# A nanobody against cork oak Pds5

The target is sister chromatid cohesion protein Pds5 from Quercus suber, possibly a single domain of it: MTAFDREFEKEIKEAGNTLLNPPPSIDDLLTLLDKVENLLAYVVQEPSKSMQDALLPSVKALITNKLLRHAEMDVKVSVLSCLIEITRIIAPNAPYKDEQMKEIFQLILAAFENVSYVYSLL

The starting binder is a 118-residue nanobody: QVQLVESGGGLVQAGGSLRLSCAASRSIIYVKIVGWYRQAPGKQRELVADITSDGSTNYADSVKGRFTIARDNAKNTAYLQMNSLKPEDTAVYYCNARPGGYNTPDLWGQGTQVTVSS

Predicted structure:
């Protein structure tokens, strides 16, 4: 394991910890969520134990009502994009219990249908 | 997951130049090494050049002094400047990324054809 790999896992953990106490500015929150999404996109399915530990803050934070049910649509879309990546990373296991997973999938379907509709009008 | 898309290939006369681009769908600041490989028909894929996150470069002997690799983290893009091209440089060129994270598989683009004629 290289120093780069340690810094990568550290950045994932730190970004997730920041999500637990998210910045109040919408622009800062969107920047943080974009960083988290970019980090998660590089994580392989069924990652190492150290990576699983680094992911725990994000896994916990992303399902909080203040993020998952945020009033700003762009924030909701970014949170759900991160949850799509979390689901990929942890498959075939589920990151959350069945009731929560059902809610997340319903929100994903609603949000991406809405986003696709908006982009199709542009 | 991250996708890599190459562009800039084509047909060029010997002695000419081409610039290849590799656009990543996500920020490349989390990529340890970005590289270019090439494969000519009937040959094994070979490393052409790579560049680390801190900017260190490595080149195959056959391209040293003619090719320059660069990465532009702001544009999520890596470049291969190919000068003084030779017919022997004819190949499909592939972008490769080695992300952070222990035991993470390499990412590959689909490749771009470079053909150097006499």
């Amino acid at each position: 394991m290289t120093a780069f790999d340690r810094e990568f896992e550290k950045e994932i953990k730190e970004a997730g910890n920041t999500l637990l106490n998210p910045p109040p500015s919408i622009d800062d929150l969107l920047t943080l969520l974009d960083k988290v999404e970019n980090l998660l996109a590089y994580v392989v399915q069924e990652p190492s134990k150290s990576m699983q530990d680094a992911l725990l803050p994000s896994v916990k934070a992303l399902i909080t009502n203040k993020l998952l049910r945020h009033a700003e649509m762009d924030v909701k879309v970014s949170v759900l994009s991160c949850l799509i990546e979390i689901t990929r990373i942890i498959a075939p296991n589920a990151p959350y219990k069945d009731e929560q997973m059902k809610e997340i999938f319903q929100l994903i379907l609603a949000a991406f249908e809405n986003v696709s509709y908006v982009y199709s009008l542009l | 997951q991250v996708q890599l898309v190459e562009s800039g290939g084509g047909l060029v006369q010997a002695g000419g130049s081409l610039r290849l681009s590799c656009a990543a769908s996500r920020s490349i600041i989390y990529v340890k090494i970005v590289g270019w490989y090439r494969q000519a028909p009937g040959k094994q894929r070979e490393l052409v050049a790579d560049i680390t996150s801190d900017g260190s470069t490595n080149y195959a002997d056959s391209v040293k002094g003619r090719f320059t690799i660069a990465r532009d983290n702001a544009k999520n893009t890596a470049y291969l400047q190919m000068n003084s091209l030779k017919p022997e440089d004819t190949a499909v060129y592939y972008c490769n990324a080695r992300p952070g994270g222990y035991n993470t598989p390499d990412l590959w683009g689909q490749g771009t054809q470079v053909t150097v004629s006499s």

The site is largely helical, with nonpolar and aromatic target residues (F4, F8, L39, A41, Y42) flanked by polar ones (D5, E37, N38, R88). The binder meets it mainly through CDR1, CDR3 and its N-terminus. Numbering is sequential along each chain, with no antibody scheme.

All structures and binding effects here are model predictions, not experimental findings. Each design makes replacements in the parent, the best binder up to that point.

## The CDR loops against the helices

Is the Y30→F + V31→I + G100→S design predicted to bind worse than the parent? Yes, far worse. In the parent, binder Y30 lies against target F8, N38, L39 and Y42, binder V31 against Y42, and binder G100 grazes F4, D5 and F8. The design has no reliable pose, so no single replacement can be blamed.

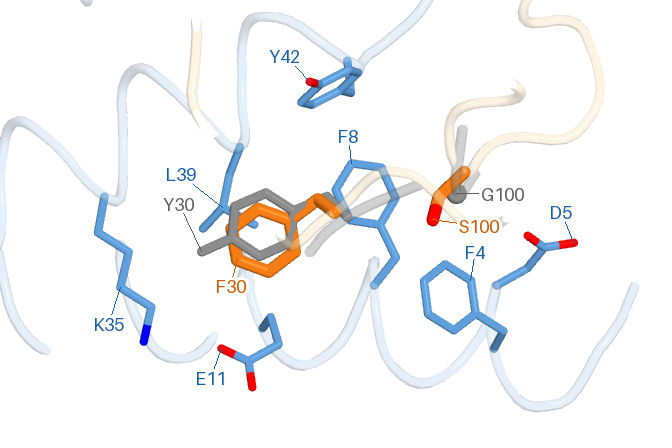
Y30→F and G100→S near target F4, F8, L39 and Y42, with old side chains gray, new ones orange and target residues blue. Each close-up shows one of several predicted models, with close polar atoms joined by dashes; some don't hold up in repeat predictions, and the text doesn't count them.

Does G100→S + G101→N + L107→R reduce predicted affinity? Yes, it reduces it, and the binder's placement becomes uncertain. The parent's G101 backbone hydrogen-bonds to target D5, and its L107 rests on target Y42. Losing two glycines may restrict CDR3, while arginine puts charge on a nonpolar contact.

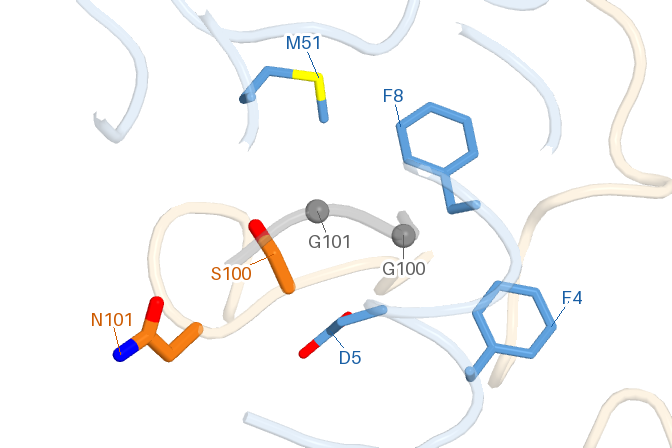
G101→N and G100→S, laid onto the parent's pose, near target F4, D5 and F8.

Would you expect R26→S + S53→D + T104→L to push affinity up or down? Down, and steeply, with no dependable pose. Serine cannot keep binder R26's salt bridge to target E37 or match its reach across N38, A41 and Y42. Binder S53, in CDR2, sits on target F4, a poor partner for a charge, while binder T104 only brushes Y42. Any of the three could contribute.

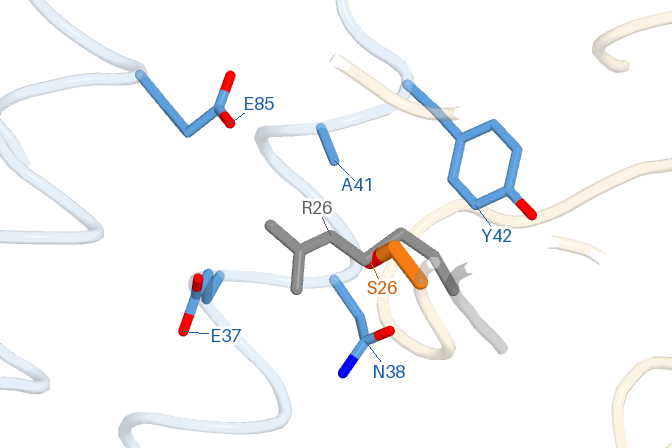
R26→S, laid onto the parent's pose, near target E37, N38 and Y42.

In which direction does S27→E + S53→V shift predicted affinity? Sharply downward. Binder S27 bonds to target N38 and Y42 through its backbone, which glutamate could in principle still do, and valine seems reasonable beside target F4. No trustworthy pose emerges, and the old contacts do not explain why.

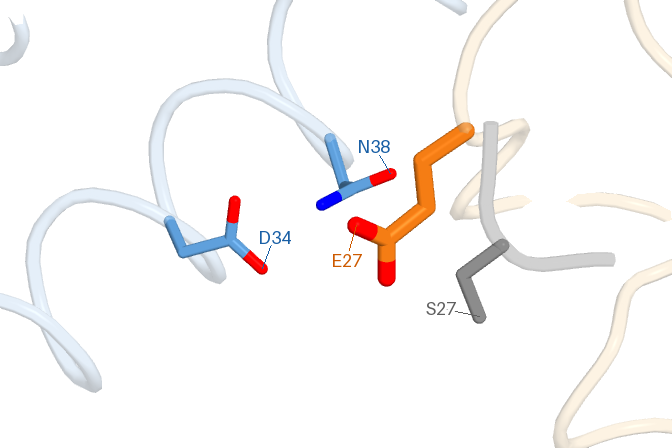
S27→E, laid onto the parent's pose, near target D34 and N38.

Is I29→L + G100→V a weaker binder in the model? Yes, much weaker, and without a settled pose. Both binder positions only skim target F4, with G100 also near D5 and F8. Branched valine may not fit where glycine does, though its effect is not isolated.

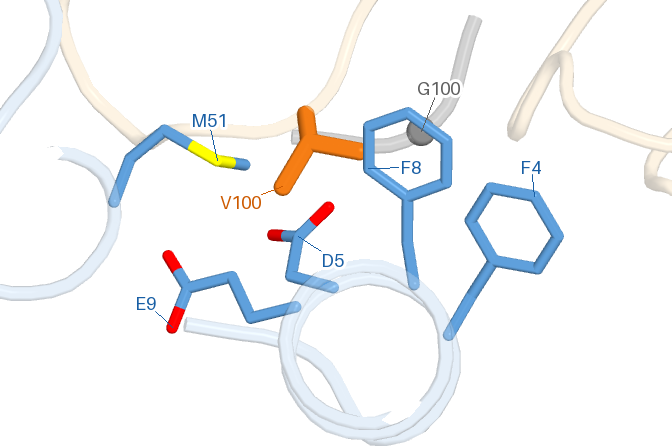
G100→V near target F4, D5 and F8.

Does I29→F + T104→L lower the computed affinity? Yes, greatly. Binder I29 and T104 make only glancing contact with target F4 and Y42, respectively, and the design cannot be placed with confidence. Extra nonpolar bulk at a light contact is no guarantee of better packing.

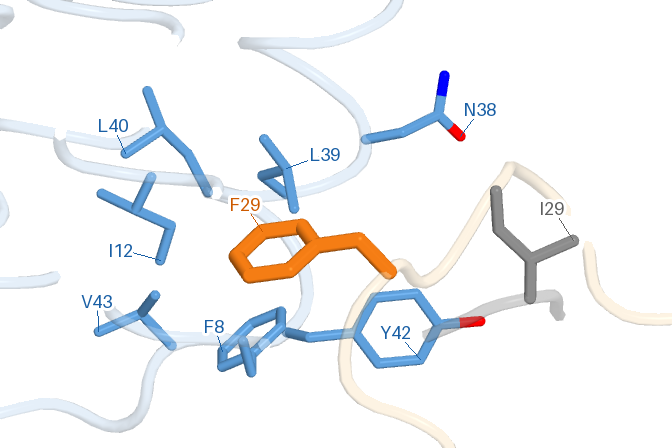
I29→F, laid onto the parent's pose, near target F8, L39 and Y42.

What is your view of Y30→F + I33→T + G100→S: affinity up or down? Far down, by prediction, again with no clear pose. Binder I33 has no steady target contact, so any effect there is probably indirect. Every design replacing binder G100 loses its pose, which casts suspicion on that position without proving it responsible.

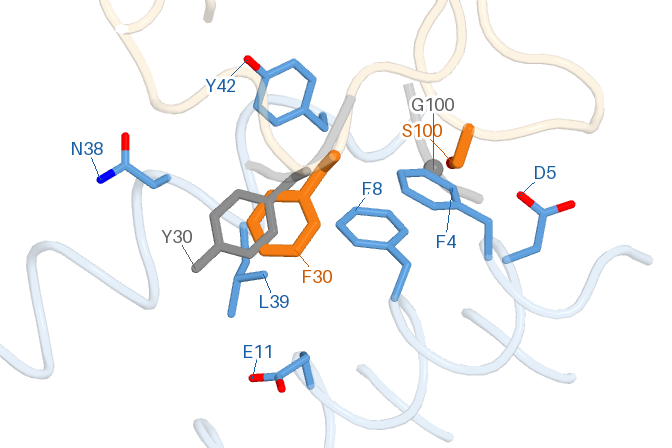
Y30→F and G100→S near target D5, F8, N38 and Y42.

## CDR1 beside target Y42

Which way does I28→M move affinity? Upward, the model predicts, and this design becomes the parent. Binder residue 28 just brushes target Y42 both before and after. Unbranched methionine may let CDR1 settle more easily, but the contacts offer no explanation.

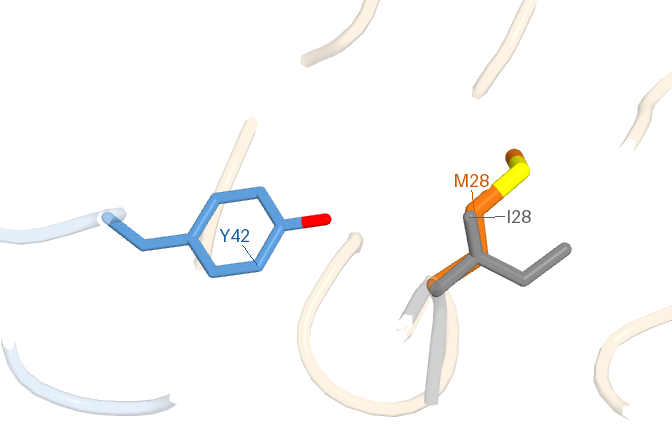
I28→M beside target Y42.

Is the Y30→L design expected to bind worse than the parent? Yes, worse. Of the tyrosine's four target partners, F8, N38, L39 and Y42, leucine keeps only L39. Some packing appears elsewhere, but binder K32 and G101 both lose their bonds to target D5. A broad aromatic ring seems to span this patch better.

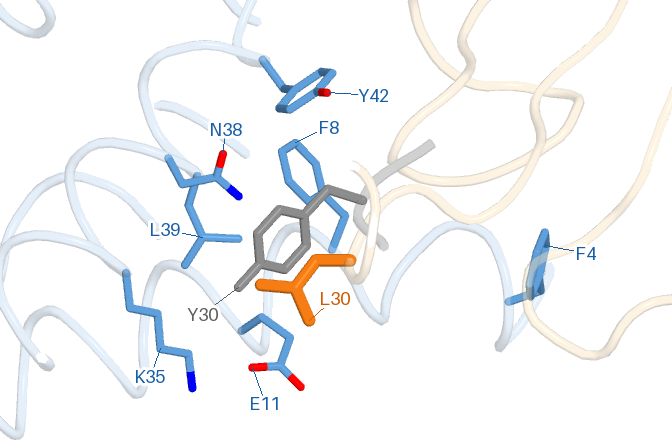
Y30→L among target F8, N38, L39 and Y42.

Does V31→I + Y102→L reduce modelled affinity? Yes, it does. Binder residue 31 still packs against target Y42, and residue 102 against target M1, but the parent's hydrogen bond from the 102 backbone to target E9 disappears. That loss may matter, although the two replacements cannot be separated.

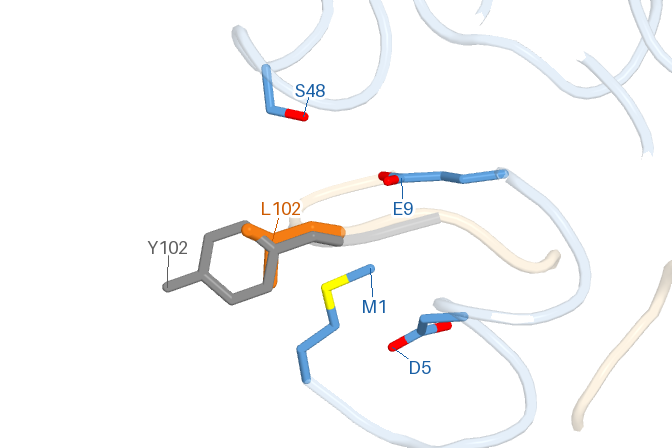
Y102→L near target M1, D5 and E9.

## CDR3 and the target's first helix

Would you say G101→F sends affinity up or down? Down by a large margin in the prediction, leaving no reliable pose. Binder G101 brings its backbone close enough to bond to target D5. A bulky ring probably obstructs that approach or the loop shape it requires.

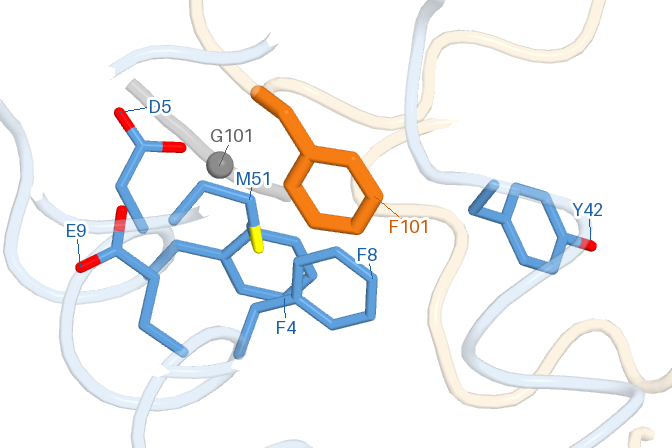
G101→F near target F4, D5 and F8.

In which direction does G101→K shift affinity? Downward; predicted affinity drops. Lysine might seem a partner for target D5, but it lies against F4 and the backbone bond is lost. Binder K32 gains a salt bridge to target E7, while binder Y30 leaves F8 and Y42. The asparagine, phenylalanine and lysine results together suggest that position 101 needs glycine.

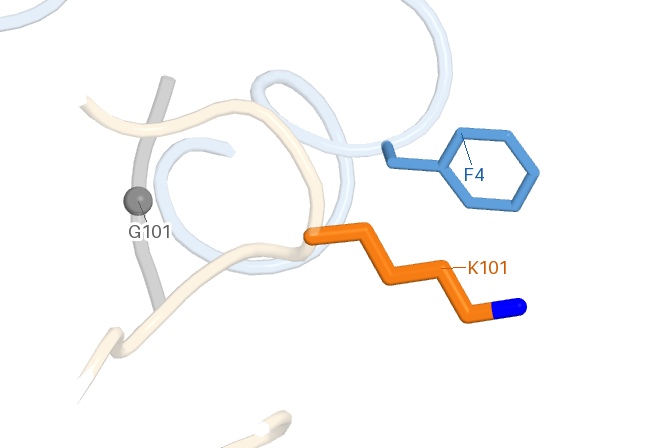
G101→K near target F4, with the parent laid onto the new pose.

Is Y102→S + P105→R predicted to bind worse? No, better, and it becomes the parent. Binder S102 trades contacts with target M1 and E9 for backbone and side-chain hydrogen bonds to D5. Where binder P105 touches only target V44, arginine packs against Y42, V44 and R88, bonds to the backbones of A41 and Y42, and forms a salt bridge with E85.

The pose shifts: binder N103 gains a backbone bond to target V44, while binder Q1 and V2 lose contacts. The new bonds plausibly outweigh those losses and the like charge of target R88, but neither replacement earns the credit alone.

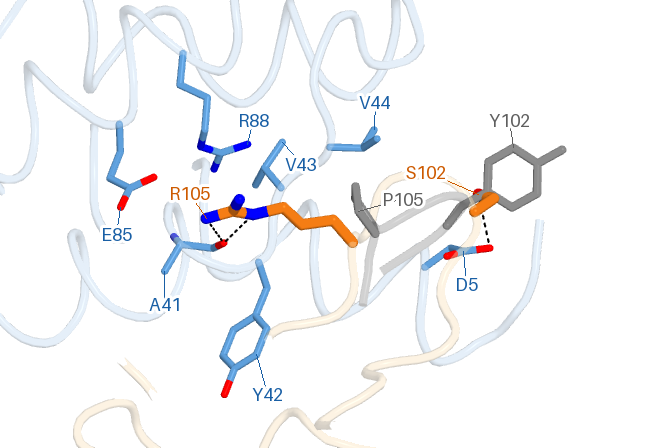
P105→R and Y102→S near target D5, Y42, E85 and R88, with the parent laid onto the new pose.

## CDR1 around target F8 and N38

Does I29→S + Y30→F + D106→E reduce predicted affinity? Yes, severely. Binder residue 30 loses its hydrogen bond to target E11 and leaves L39 and Y42, lying instead against E7, F8 and E11. Binder R26 loses its hold on target A41, Y42 and E85. Binder positions 29 and 106 make no steady contact before or after, so any influence is probably indirect.

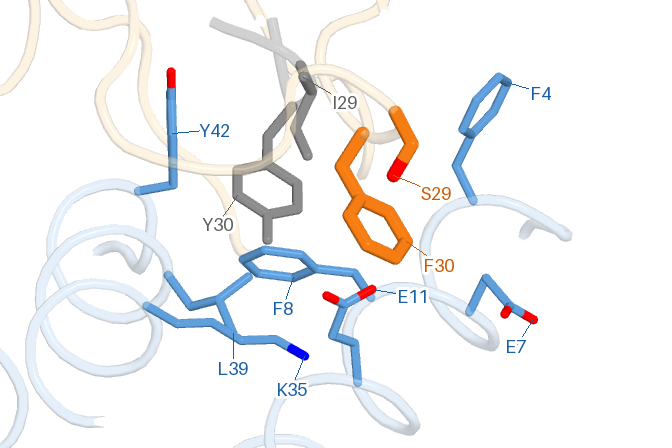
Y30→F and I29→S near target E7, F8, E11 and Y42.

Do you expect M28→T + I29→S + Y30→F to push affinity up or down? Up, in the model, making this the new parent. Binder F30 again lacks the bond to target E11, but now lies against F8, L39 and Y42, a fitting home for a nonpolar ring. Binder T28 grazes Y42 as methionine does, and S29 stays clear. Binder R26 moves toward target D34, and binder V2 gains N38 and A41.

This design shares two replacements with the preceding one, so the contrast comes from gaining T28, keeping D106, or both. The value of F30 appears to depend on how the loop seats it.

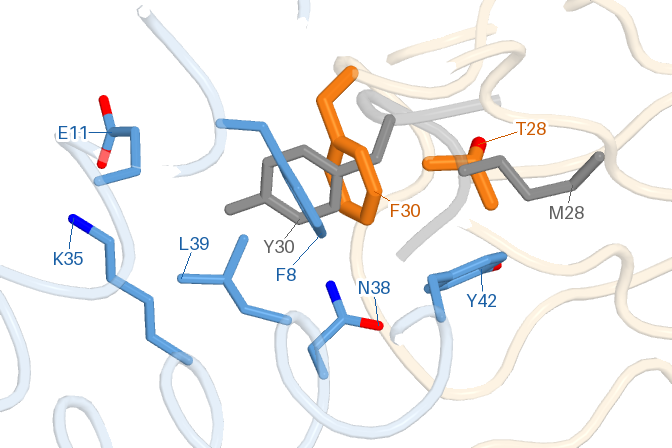
Y30→F and M28→T near target F8, L39 and Y42.

Which way does S27→D + V34→L shift affinity? Upward; predicted affinity rises, and both replacements are kept. Binder residue 27 retains its backbone bond to target N38, and binder residue 34 has no steady contact either way. Elsewhere, binder A97 gains target Y42, L107 gains A41 and R105 re-forms its bridge to E85, while P99 leaves F4. The effect looks indirect, perhaps a better seating of the loops.

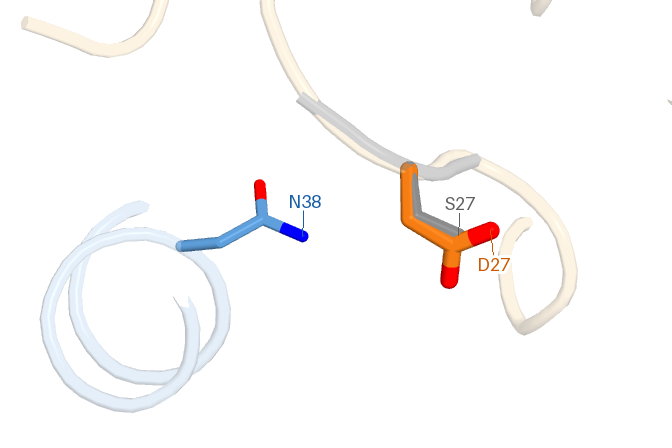
S27→D beside target N38.

## The whole interface

That design is the best overall, with a confidently modelled interface and far better predicted binding than the start. It carries S27→D + I28→T + I29→S + Y30→F + V34→L + Y102→S + P105→R.

Its sequence is: QVQLVESGGGLVQAGGSLRLSCAASRDTSFVKILGWYRQAPGKQRELVADITSDGSTNYADSVKGRFTIARDNAKNTAYLQMNSLKPEDTAVYYCNARPGGSNTRDLWGQGTQVTVSS

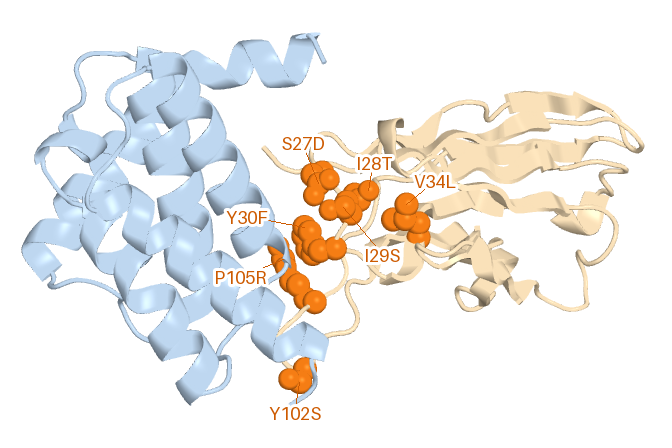
The final complex, with the target pale blue, the binder pale orange and side chains that differ from the start as orange spheres.

The predictions favor a binder that surrounds target Y42, here with F30, V31, A97, P99, R105 and L107. Binder position 30 suits an aromatic ring that also reaches target F8 and L39, with nonpolar neighbours on Y42 and T104 covering target F4 and F8.

Around that core they favor polar anchors: arginine at binder 105 for target E85 and the nearby backbone, arginine at 26 for D34 and E37, and serine at 102 for D5. Binder N103 bonds to target V44 and S48, and the backbone of 27 to N38.

They disfavor leucine at binder 30, side chains at 101 and, less certainly, any replacement of G100. Added bulk at 29 or 104 and changes at 53 appear only in combinations predicted to bind far worse, so they call for caution.